Mutating a minibinder against short-chain dehydrogenase RED1

The target is short-chain dehydrogenase RED1 from Pyricularia oryzae.

Target sequence: MGPGKEKFALITGCGDGGIGHALANNFVQNGFIVIATLLPHESRTHLEHAKIHVIDLDVTKEDQMIPFRSTLEEITGGTLDVLVNNAGICYTMTAADTDVKQVEKMFAVNVFGPMRLVHHLHRMLIAAPRGVIVNIGSIGGVCPYVFGASYNATKAALHHWGNTLRVEMKPFGVHVVNIISGEVATNILKSDVRDNRTLPEDSVYAPLAQLFKDHVNRTPDAMSPDDYARGVVAMVQRRSLPAWFWHGNATGFIWTLDSFFPRTIWDWLFTRWFKLENLVGTQG

Starting binder: MSEEYKKLSEEEIEKAAEKIAKKHGLSKEEFYIKVADTLWEVSQDVGDFDFDSEELYEEFKKKNKDEELLKAFKEYIEEIEKLREEKKKN

Modelled complex:
């Protein structure tokens, strides 16, 4: 079988203007046929293309998986060259003020979704000449920035699950890459804004309420989704794939501190950056 | 960013930083904070850098003119590289 066999990439969470949308376009530009997923009520006009199949999928719903796999098998003929675990949600809150029901939702999407997809699709990935699983992770899974406790936990879980998956899938010729994403200009904070995320009035962090609100409402001056996608798709096509791909703004900084500084450097930096010293003595 | 480096222990990192910071009149904490702050400023301009590159050091110099800190940072890079090479051979 020579060059030119059709290659298929599945990307979850391809909402308008996000990383998934940019990845779908970039994979098409690189000769892939794309399967892009959306939730049923999301607009799909941004994904209208002859080489993009748009399919409704909620990664949290087990009962959708067998029909979804059957549709994928019809489209691809039984193989899948790339799976991008991109669907994700966020929930910004201090660890102490955490609503566990929000965290359960976040784990269901960010962690259990990828687990569910690999459970149902691993044979299609193994059937491909060079199957690749890409996990869209975050610097939050590495560095303990303030207000991100639960989101950071889901990304750390995704990273480490991906580490084990990489080892387990190696005998079958399937590669796994965790992307440690820096800031990307996208609407990742939509759920925090939609829910009017604020600190509880009785929070011990209440003196930081304005800083918290500013953090939730920030618009990152960050790598564009198109530039991010270009780097990811180029990386996927390399002959040799990294286990972890640090990609996006600030990742060199985070990697450097994670690699060559003590673990407690973050305590000193984030105390200053998030004004935690202003909390000293407020709980007397 | 190299994935083939062997990780240094936190003890090795702390000892190197303490020795070098003291030589240049800094506490270990002052050294770490000042270096990390400057690296953050560099990252805002360049985004992606290698810790031990001459390019990083030149960008660092643009952001911070404290000559003692510059000497300390350069010596720290050199000490870390030396320790990594020793582990790579063992």
């Amino acid at each position: 079988m020579g060059p030119g066999k059709e290659k298929f990439a599945l990307i979850t969470g391809c909402g308008d203007g996000g990383i998934g949308h940019a990845l779908a376009n970039n994979f098409v530009q690189n000769g892939f046929i794309v399967i892009a997923t959306l939730l049923p009520h999301e607009s799909r006009t941004h994904l209208e293309h002859a080489k993009i199949h748009v399919i409704d999928l909620d990664v949290t719903k087990e009962d959708q998986m067998i029909p979804f796999r059957s549709t994928l098998e019809e489209i691809t003929g039984g193989t899948l060259d790339v799976l991008v675990n991109n669907a994700g949600i966020c929930y910004t809150m201090t660890a102490a003020d955490t609503d566990v029901k929000q965290v359960e939702k976040m784990f269901a999407v960010n962690v259990f979704g990828p687990m569910r997809l690999v459970h149902h699709l691993h044979r299609m990935l193994i059937a491909a000449p060079r199957g690749v699983i890409v996990n869209i992770g975050s610097i939050g899974g590495v560095c303990p920035y303030v207000f991100g406790a639960s989101y950071n936990a889901t990304k750390a879980a995704l990273h480490h699950w991906g580490n084990t998956l990489r080892v387990e899938m190696k005998p079958f010729g399937v590669h796994v890459v965790n992307i440690i994403s820096g800031e990307v200009a996208t609407n990742i904070l939509k759920s925090d804004v939609r829910d009017n995320r604020t600190l509880p009035e009785d929070s011990v962090y209440a003196p930081l309420a304005q800083l918290f609100k500013d953090h939730v409402n920030r618009t990152p001056d960050a790598m564009s989704p198109d530039d991010y996608a270009r780097g990811v798709v180029a990386m996927v096509q390399r002959r040799s794939l990294p286990a972890w791909f640090w990609h996006g703004n600030a990742t060199g900084f985070i990697w450097t501190l994670d690699s060559f500084f003590p673990r407690t450097i973050w305590d000193w930096l984030f105390t200053r950056w998030f004004k935690l010293e202003n909390l000293v003595g407020t709980q007397g | 960013m190299s994935e083939e480096y062997k990780k240094l222990s936190e003890e090795e990192i702390e000892k190197a930083a303490e020795k070098i910071a003291k030589k240049h009149g800094l506490s270990k904490e002052e050294f770490y904070i000042k270096v990390a702050d400057t690296l953050w400023e560099v990252s805002q301009d360049v985004g992606d850098f290698d810790f031990d590159s001459e390019e990083l050091y030149e960008e660092f110099k643009k952001k911070n003119k404290d000559e003692e800190l510059l000497k300390a940072f350069k010596e720290y890079i050199e000490e870390i590289e030396k320790l990594r090479e020793e582990k790579k051979k063992n």

All structures and binding changes here are computed predictions, not measurements.

1. Is the mutant that changes binder leucine 56 to isoleucine a stronger binder than the starting design, our first template? Prediction: no, equivalent. Leu56, in helix 3, has no stable contact, whereas Ile56 rests against target Trp255. The added nonpolar contact brings no apparent benefit, and the template stays.

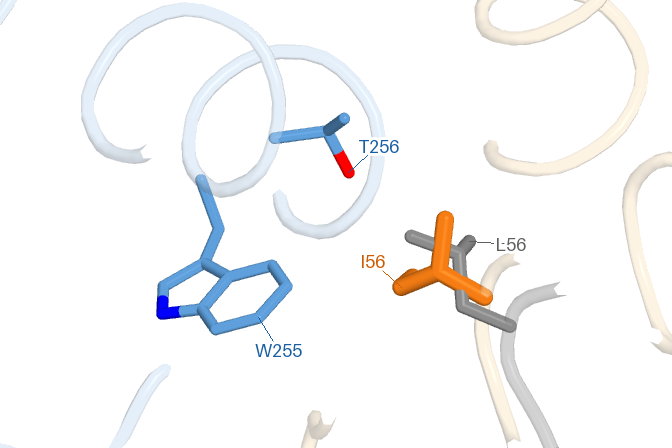
Leucine 56 to isoleucine near target Trp255 and Thr256, with the old binder overlaid on the new pose, the old side chain gray, the new one orange and target residues blue. Each close-up shows one of several predicted models, with close polar atoms joined by dashes; a bond that most other predictions lack is treated as absent in the text.

2. Does tyrosine 32 to tryptophan weaken binding? Prediction: not weaker, just equivalent. In helix 2, Tyr32 lies against target Phe261, Pro262 and Ile265. Trp32 keeps the first two, while binder Glu10 and Glu14 lose touch with Pro262. Either aromatic ring seems to suit this nonpolar patch. The template is unchanged.

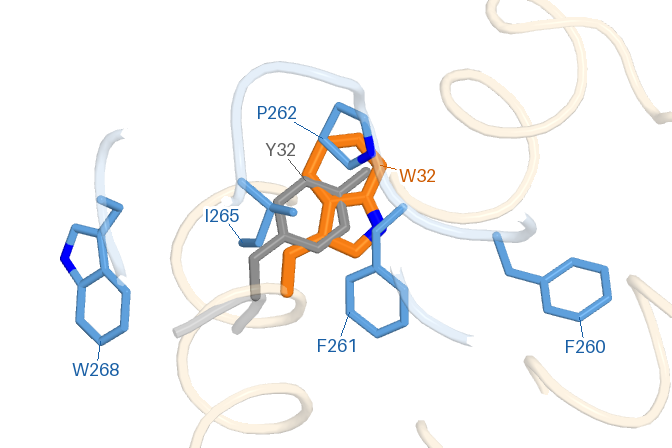
Tyrosine 32 to tryptophan beside target Phe261, Pro262 and Ile265.

3. Do glutamate 29 to phenylalanine, tyrosine 32 to glutamine and phenylalanine 51 to tyrosine make a better or a worse binder? Prediction: a far worse one. In the template, Glu29 touches target Trp268, Tyr32 covers the patch around target Pro262, and loop residue Phe51 meets target Phe260. The mutant cannot be placed reliably, so its contacts are unknown. Losing the ring at 32 may hurt, but no single mutation can be blamed. The template stays.

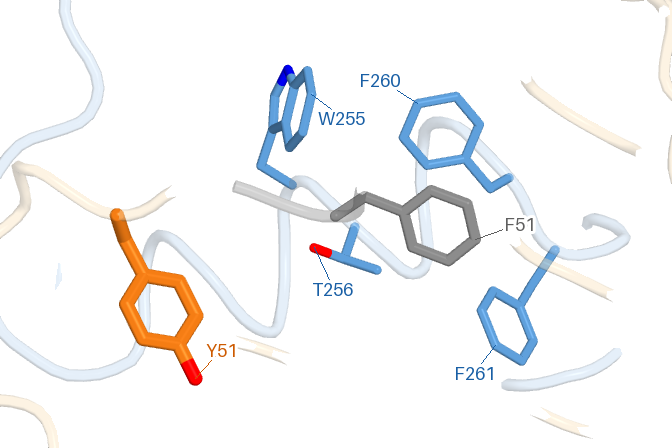
Phenylalanine 51 to tyrosine near target Thr256 and Phe260, with the mutant overlaid on the template's pose.

4. Does isoleucine 13 to tyrosine leave binding better or worse? Prediction: better. Ile13, in helix 1, touches target Phe261 and Pro262. Tyr13 keeps both, reaches target Phe260 and hydrogen-bonds to the backbone of target Ser259. Binder Lys7 also gains a salt bridge to target Asp258. Tyrosine probably fits because its ring covers nonpolar surface while its hydroxyl can reach an exposed backbone. This mutant becomes the template.

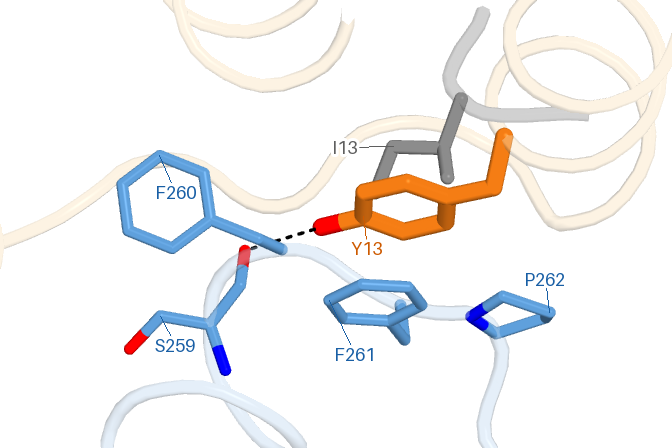
Isoleucine 13 to tyrosine beside target Ser259, Phe260, Phe261 and Pro262.

5. Assume tyrosine 13 to lysine, aspartate 48 to phenylalanine and isoleucine 80 to methionine are introduced. Does binding drop? Prediction: yes, it drops. Lys13 covers the same target residues as the ring did, but its backbone hydrogen bond goes to target Phe261 instead of Ser259. Loop position 48 trades a hydrogen bond to target Thr251 for packing against Thr251 and Trp255. Met80, like Ile80, touches target Phe260. The altered hydrogen bonds may be the cost, though the mutations cannot be separated. The template is kept.

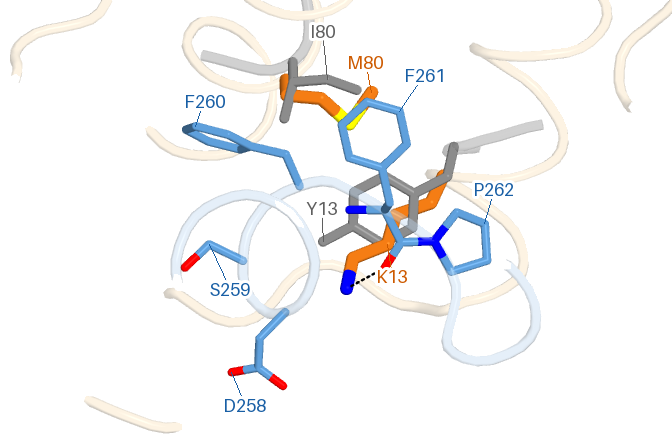
Tyrosine 13 to lysine and isoleucine 80 to methionine near target Ser259, Phe260 and Phe261.

6. With serine 2 to proline, glutamate 10 to aspartate and aspartate 37 to glutamate, does the mutant bind more tightly or more loosely? Prediction: more tightly. Asp10, in helix 1, retains the packing on target Pro262 and Arg263 and the hydrogen bond to the Arg263 backbone, and it adds a salt bridge to that arginine. Glu37 preserves the salt bridge to target Arg272. Ser2 only grazes target Arg166, and Pro2 has no stable partner here. The new charge pair is a plausible but unisolated cause. All three mutations enter the template.

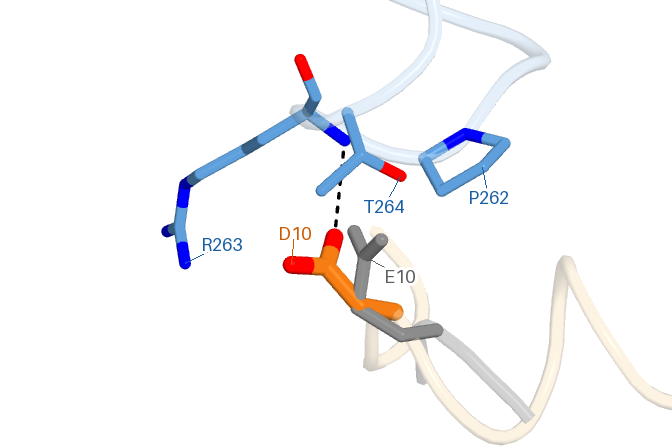
Glutamate 10 to aspartate beside target Pro262, Arg263 and Thr264.

7. Is the mutant with isoleucine 77 to asparagine, isoleucine 80 to aspartate and glutamate 81 to glycine stronger than the template? Prediction: no, weaker. Both isoleucines, in helix 4, press on target Phe260, which Glu81 merely brushes. Asn77 and Gly81 lose contact, and Asp80 scarcely reaches the ring. Polar side chains probably cover it poorly, and glycine may loosen the helix. The template stands.

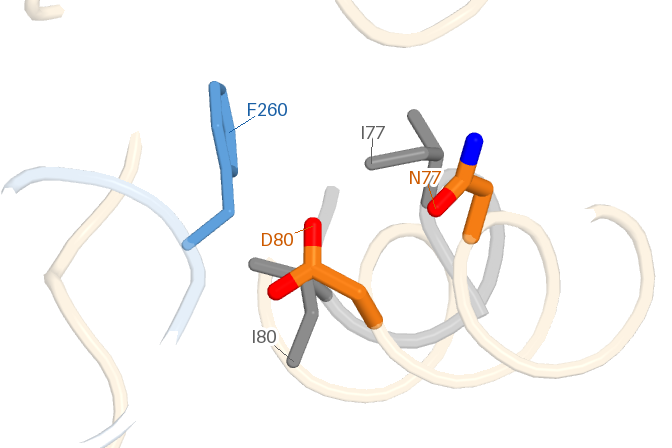
Isoleucine 80 to aspartate and isoleucine 77 to asparagine near target Phe260.

8. Does tyrosine 13 to tryptophan make this a weaker binder? Prediction: yes, weaker. Trp13 still lies against target Phe260, Phe261 and Pro262, but the hydrogen bond to the Ser259 backbone disappears. Binder Asp48 also loses target His247. Isoleucine, lysine and tryptophan at 13 all lack the Ser259 bond, which suggests that tyrosine's hydroxyl matters beyond its bulk. Tyr13 stays in the template.

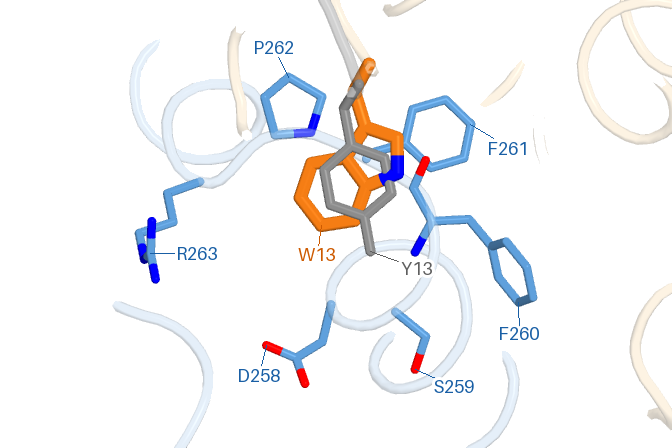
Tyrosine 13 to tryptophan beside target Ser259, Phe260, Phe261 and Pro262.

9. Does serine 43 to tyrosine give a better or a worse binder? Prediction: a better one. Ser43, in helix 2, hardly reaches target Ala250 and Phe253. Tyr43 settles against target Gly252 and Phe253. Glycine has no side chain, so the ring probably fills space that serine leaves empty. This mutant becomes the template.

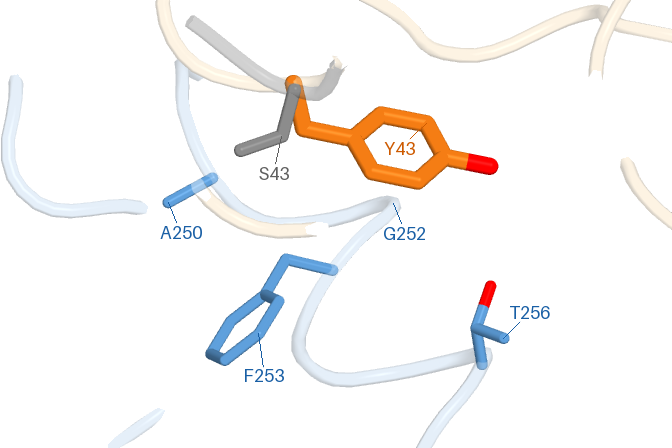
Serine 43 to tyrosine beside target Ala250, Gly252 and Phe253.

10. Does isoleucine 77 to arginine leave binding better or worse? Prediction: neither, about equal. Arg77 gives up the contact with target Phe260, as does binder Ile80, but binder Phe51 now meets that ring and target Thr256. Another nonpolar side chain may thus compensate, and losing Ile77 need not explain the drop in mutant 7. The template is retained.

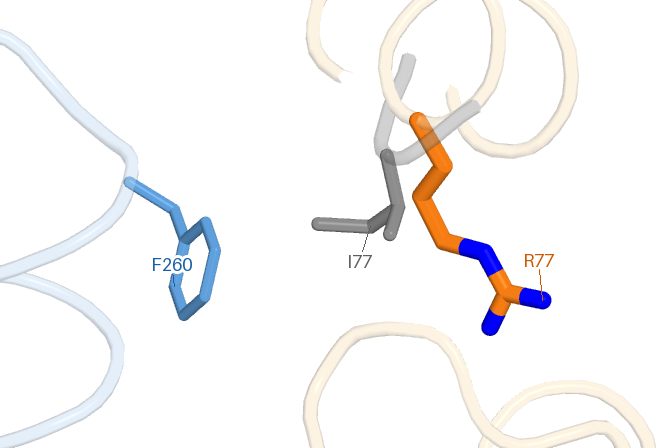
Isoleucine 77 to arginine near target Phe260.

11. Assume lysine 7 to asparagine, tyrosine 43 to leucine and valine 46 to histidine are introduced. Does binding fall? Prediction: yes, it falls. Asn7 loses the salt bridge to target Asp258. Leu43 keeps target Gly252 and Phe253 and adds Thr256. Val46 only skims target Asn249 and Ala250, while the His46 backbone hydrogen-bonds to those of target Thr251 and Gly252. Binder Lys6 also approaches target Arg263, a like charge. Poorer charge pairing may outweigh the new contacts, though no mutation is isolated. The template stays.

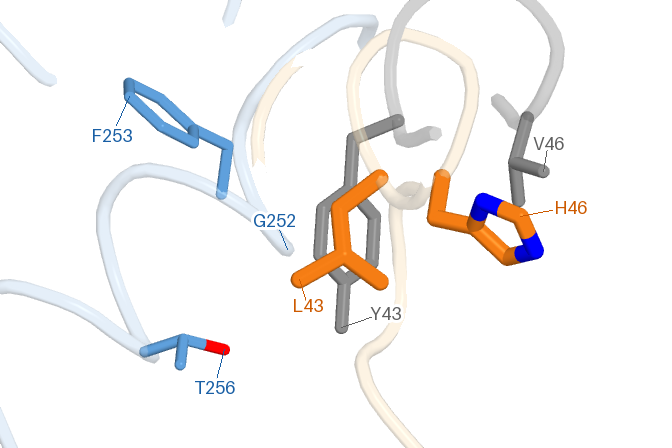
Tyrosine 43 to leucine and valine 46 to histidine near target Gly252, Phe253 and Thr256.

12. With isoleucine 33 to glutamate, aspartate 45 to glutamate and serine 53 to alanine, is binding tighter or looser? Prediction: neither, about the same. Ile33, in helix 2, contacts target Trp268, Leu269 and Arg272, whereas Glu33 keeps only Trp268. Positions 45 and 53 have no lasting contact before or after. Binder Phe51 gains target Trp255 and Phe260, perhaps offsetting the loss. The template is unchanged.

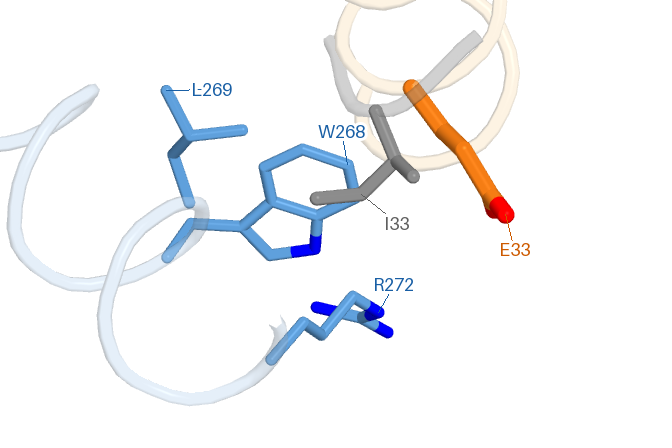
Isoleucine 33 to glutamate beside target Trp268, Leu269 and Arg272.

13. Is the mutant with valine 35 to isoleucine, leucine 39 to phenylalanine and phenylalanine 49 to methionine stronger than the template? Prediction: no, far weaker. Ile35 packs against target Phe261, which Val35 only grazes, and Phe39 adds target Thr256 to the existing Phe253 contact. However, loop residue Phe49 covers target Thr251, Gly252 and Trp255, while Met49 just brushes Gly252. Losing that ring is a likely cause, although crowding from the larger helix 2 residues could contribute. The template stands.

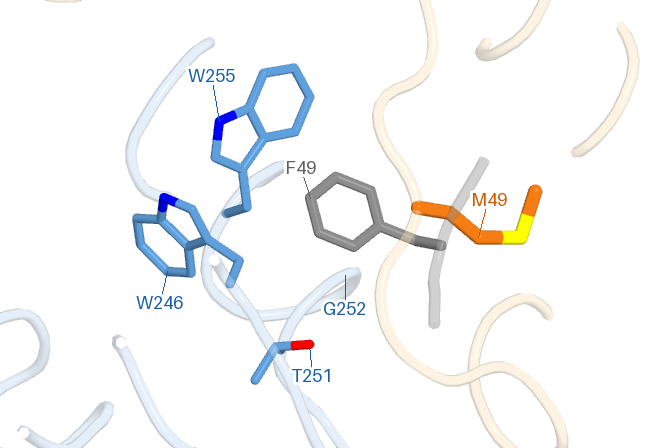
Phenylalanine 49 to methionine near target Thr251, Gly252 and Trp255.

14. Does arginine 84 to glutamate weaken binding? Prediction: not weaker, just equivalent. Arg84, in helix 4, hydrogen-bonds to the backbone of target Ser259 and lies against target Phe260. Glu84 is left only skimming Ser259. Either these contacts matter little, or new packing by binder Val35 and Leu39 makes up for them. The template is kept.

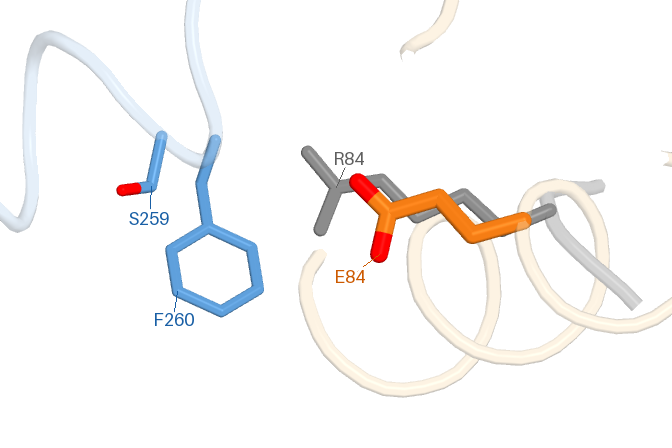
Arginine 84 to glutamate near target Ser259 and Phe260.

15. Do tyrosine 32 to tryptophan, leucine 39 to tyrosine and phenylalanine 49 to leucine make a better or a worse binder? Prediction: a worse one. The binder shifts on the target. Trp32 keeps target Phe261, Pro262 and Ile265 but loses Trp268. Tyr39 keeps target Phe253 and adds packing and a hydrogen bond to Thr256, while Leu49 loses all stable contact. Trp32 alone is tolerated in mutant 2, which points toward positions 39 and 49. As in mutant 13, they change together and cannot be told apart. The template stays.

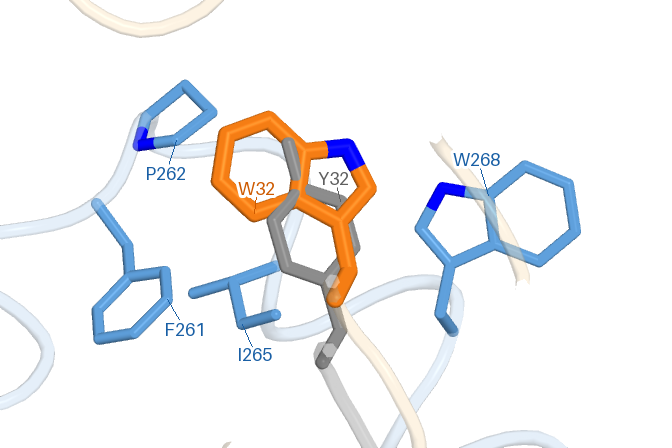
Tyrosine 32 to tryptophan beside target Phe261, Pro262, Ile265 and Trp268.

The best design overall is mutant 9, which carries Pro2, Asp10, Tyr13, Glu37 and Tyr43. It is predicted to bind far better than the starting design, with a confidently modelled interface.

Final binder: MPEEYKKLSDEEYEKAAEKIAKKHGLSKEEFYIKVAETLWEVYQDVGDFDFDSEELYEEFKKKNKDEELLKAFKEYIEEIEKLREEKKKN

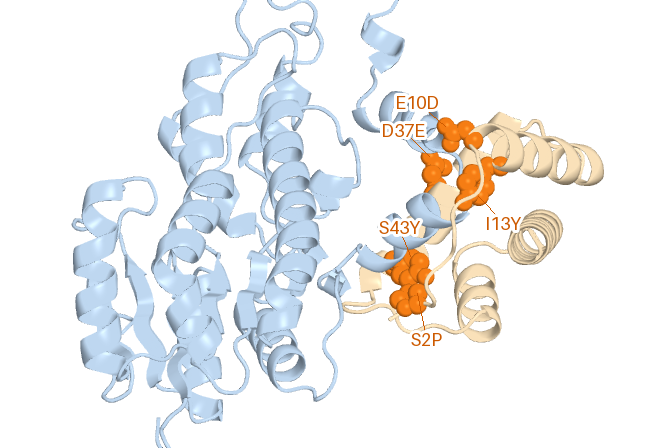
The final complex, with the target pale blue, the binder pale orange and the side chains that differ from the start as orange spheres.

The predictions favor a binder that covers the nonpolar target surface from Ala250 to Trp273 with aromatic rings. The best evidence supports tyrosine at binder position 13, spanning target Phe260 to Pro262 and bonding to the Ser259 backbone, and tyrosine at 43, over target Gly252 and Phe253. Position 32 accepts tyrosine or tryptophan. Binder Phe49 appears worth keeping beside target Trp255, as does nonpolar cover for target Phe260. Binder Trp40 touches target Ala250, Phe253 and Trp273 but is never mutated.

Around this core, the favored design pairs opposite charges: binder Lys7 with target Asp258, binder Asp10 with target Arg263, and binder Glu37 with target Arg272. The predictions tolerate the substitutions at 33, 45, 53, 56 and 84, and arginine at 77. They argue against replacing Tyr13 and, less specifically, against stripping both isoleucines from helix 4, removing Lys7, or enlarging Leu39 while giving up Phe49.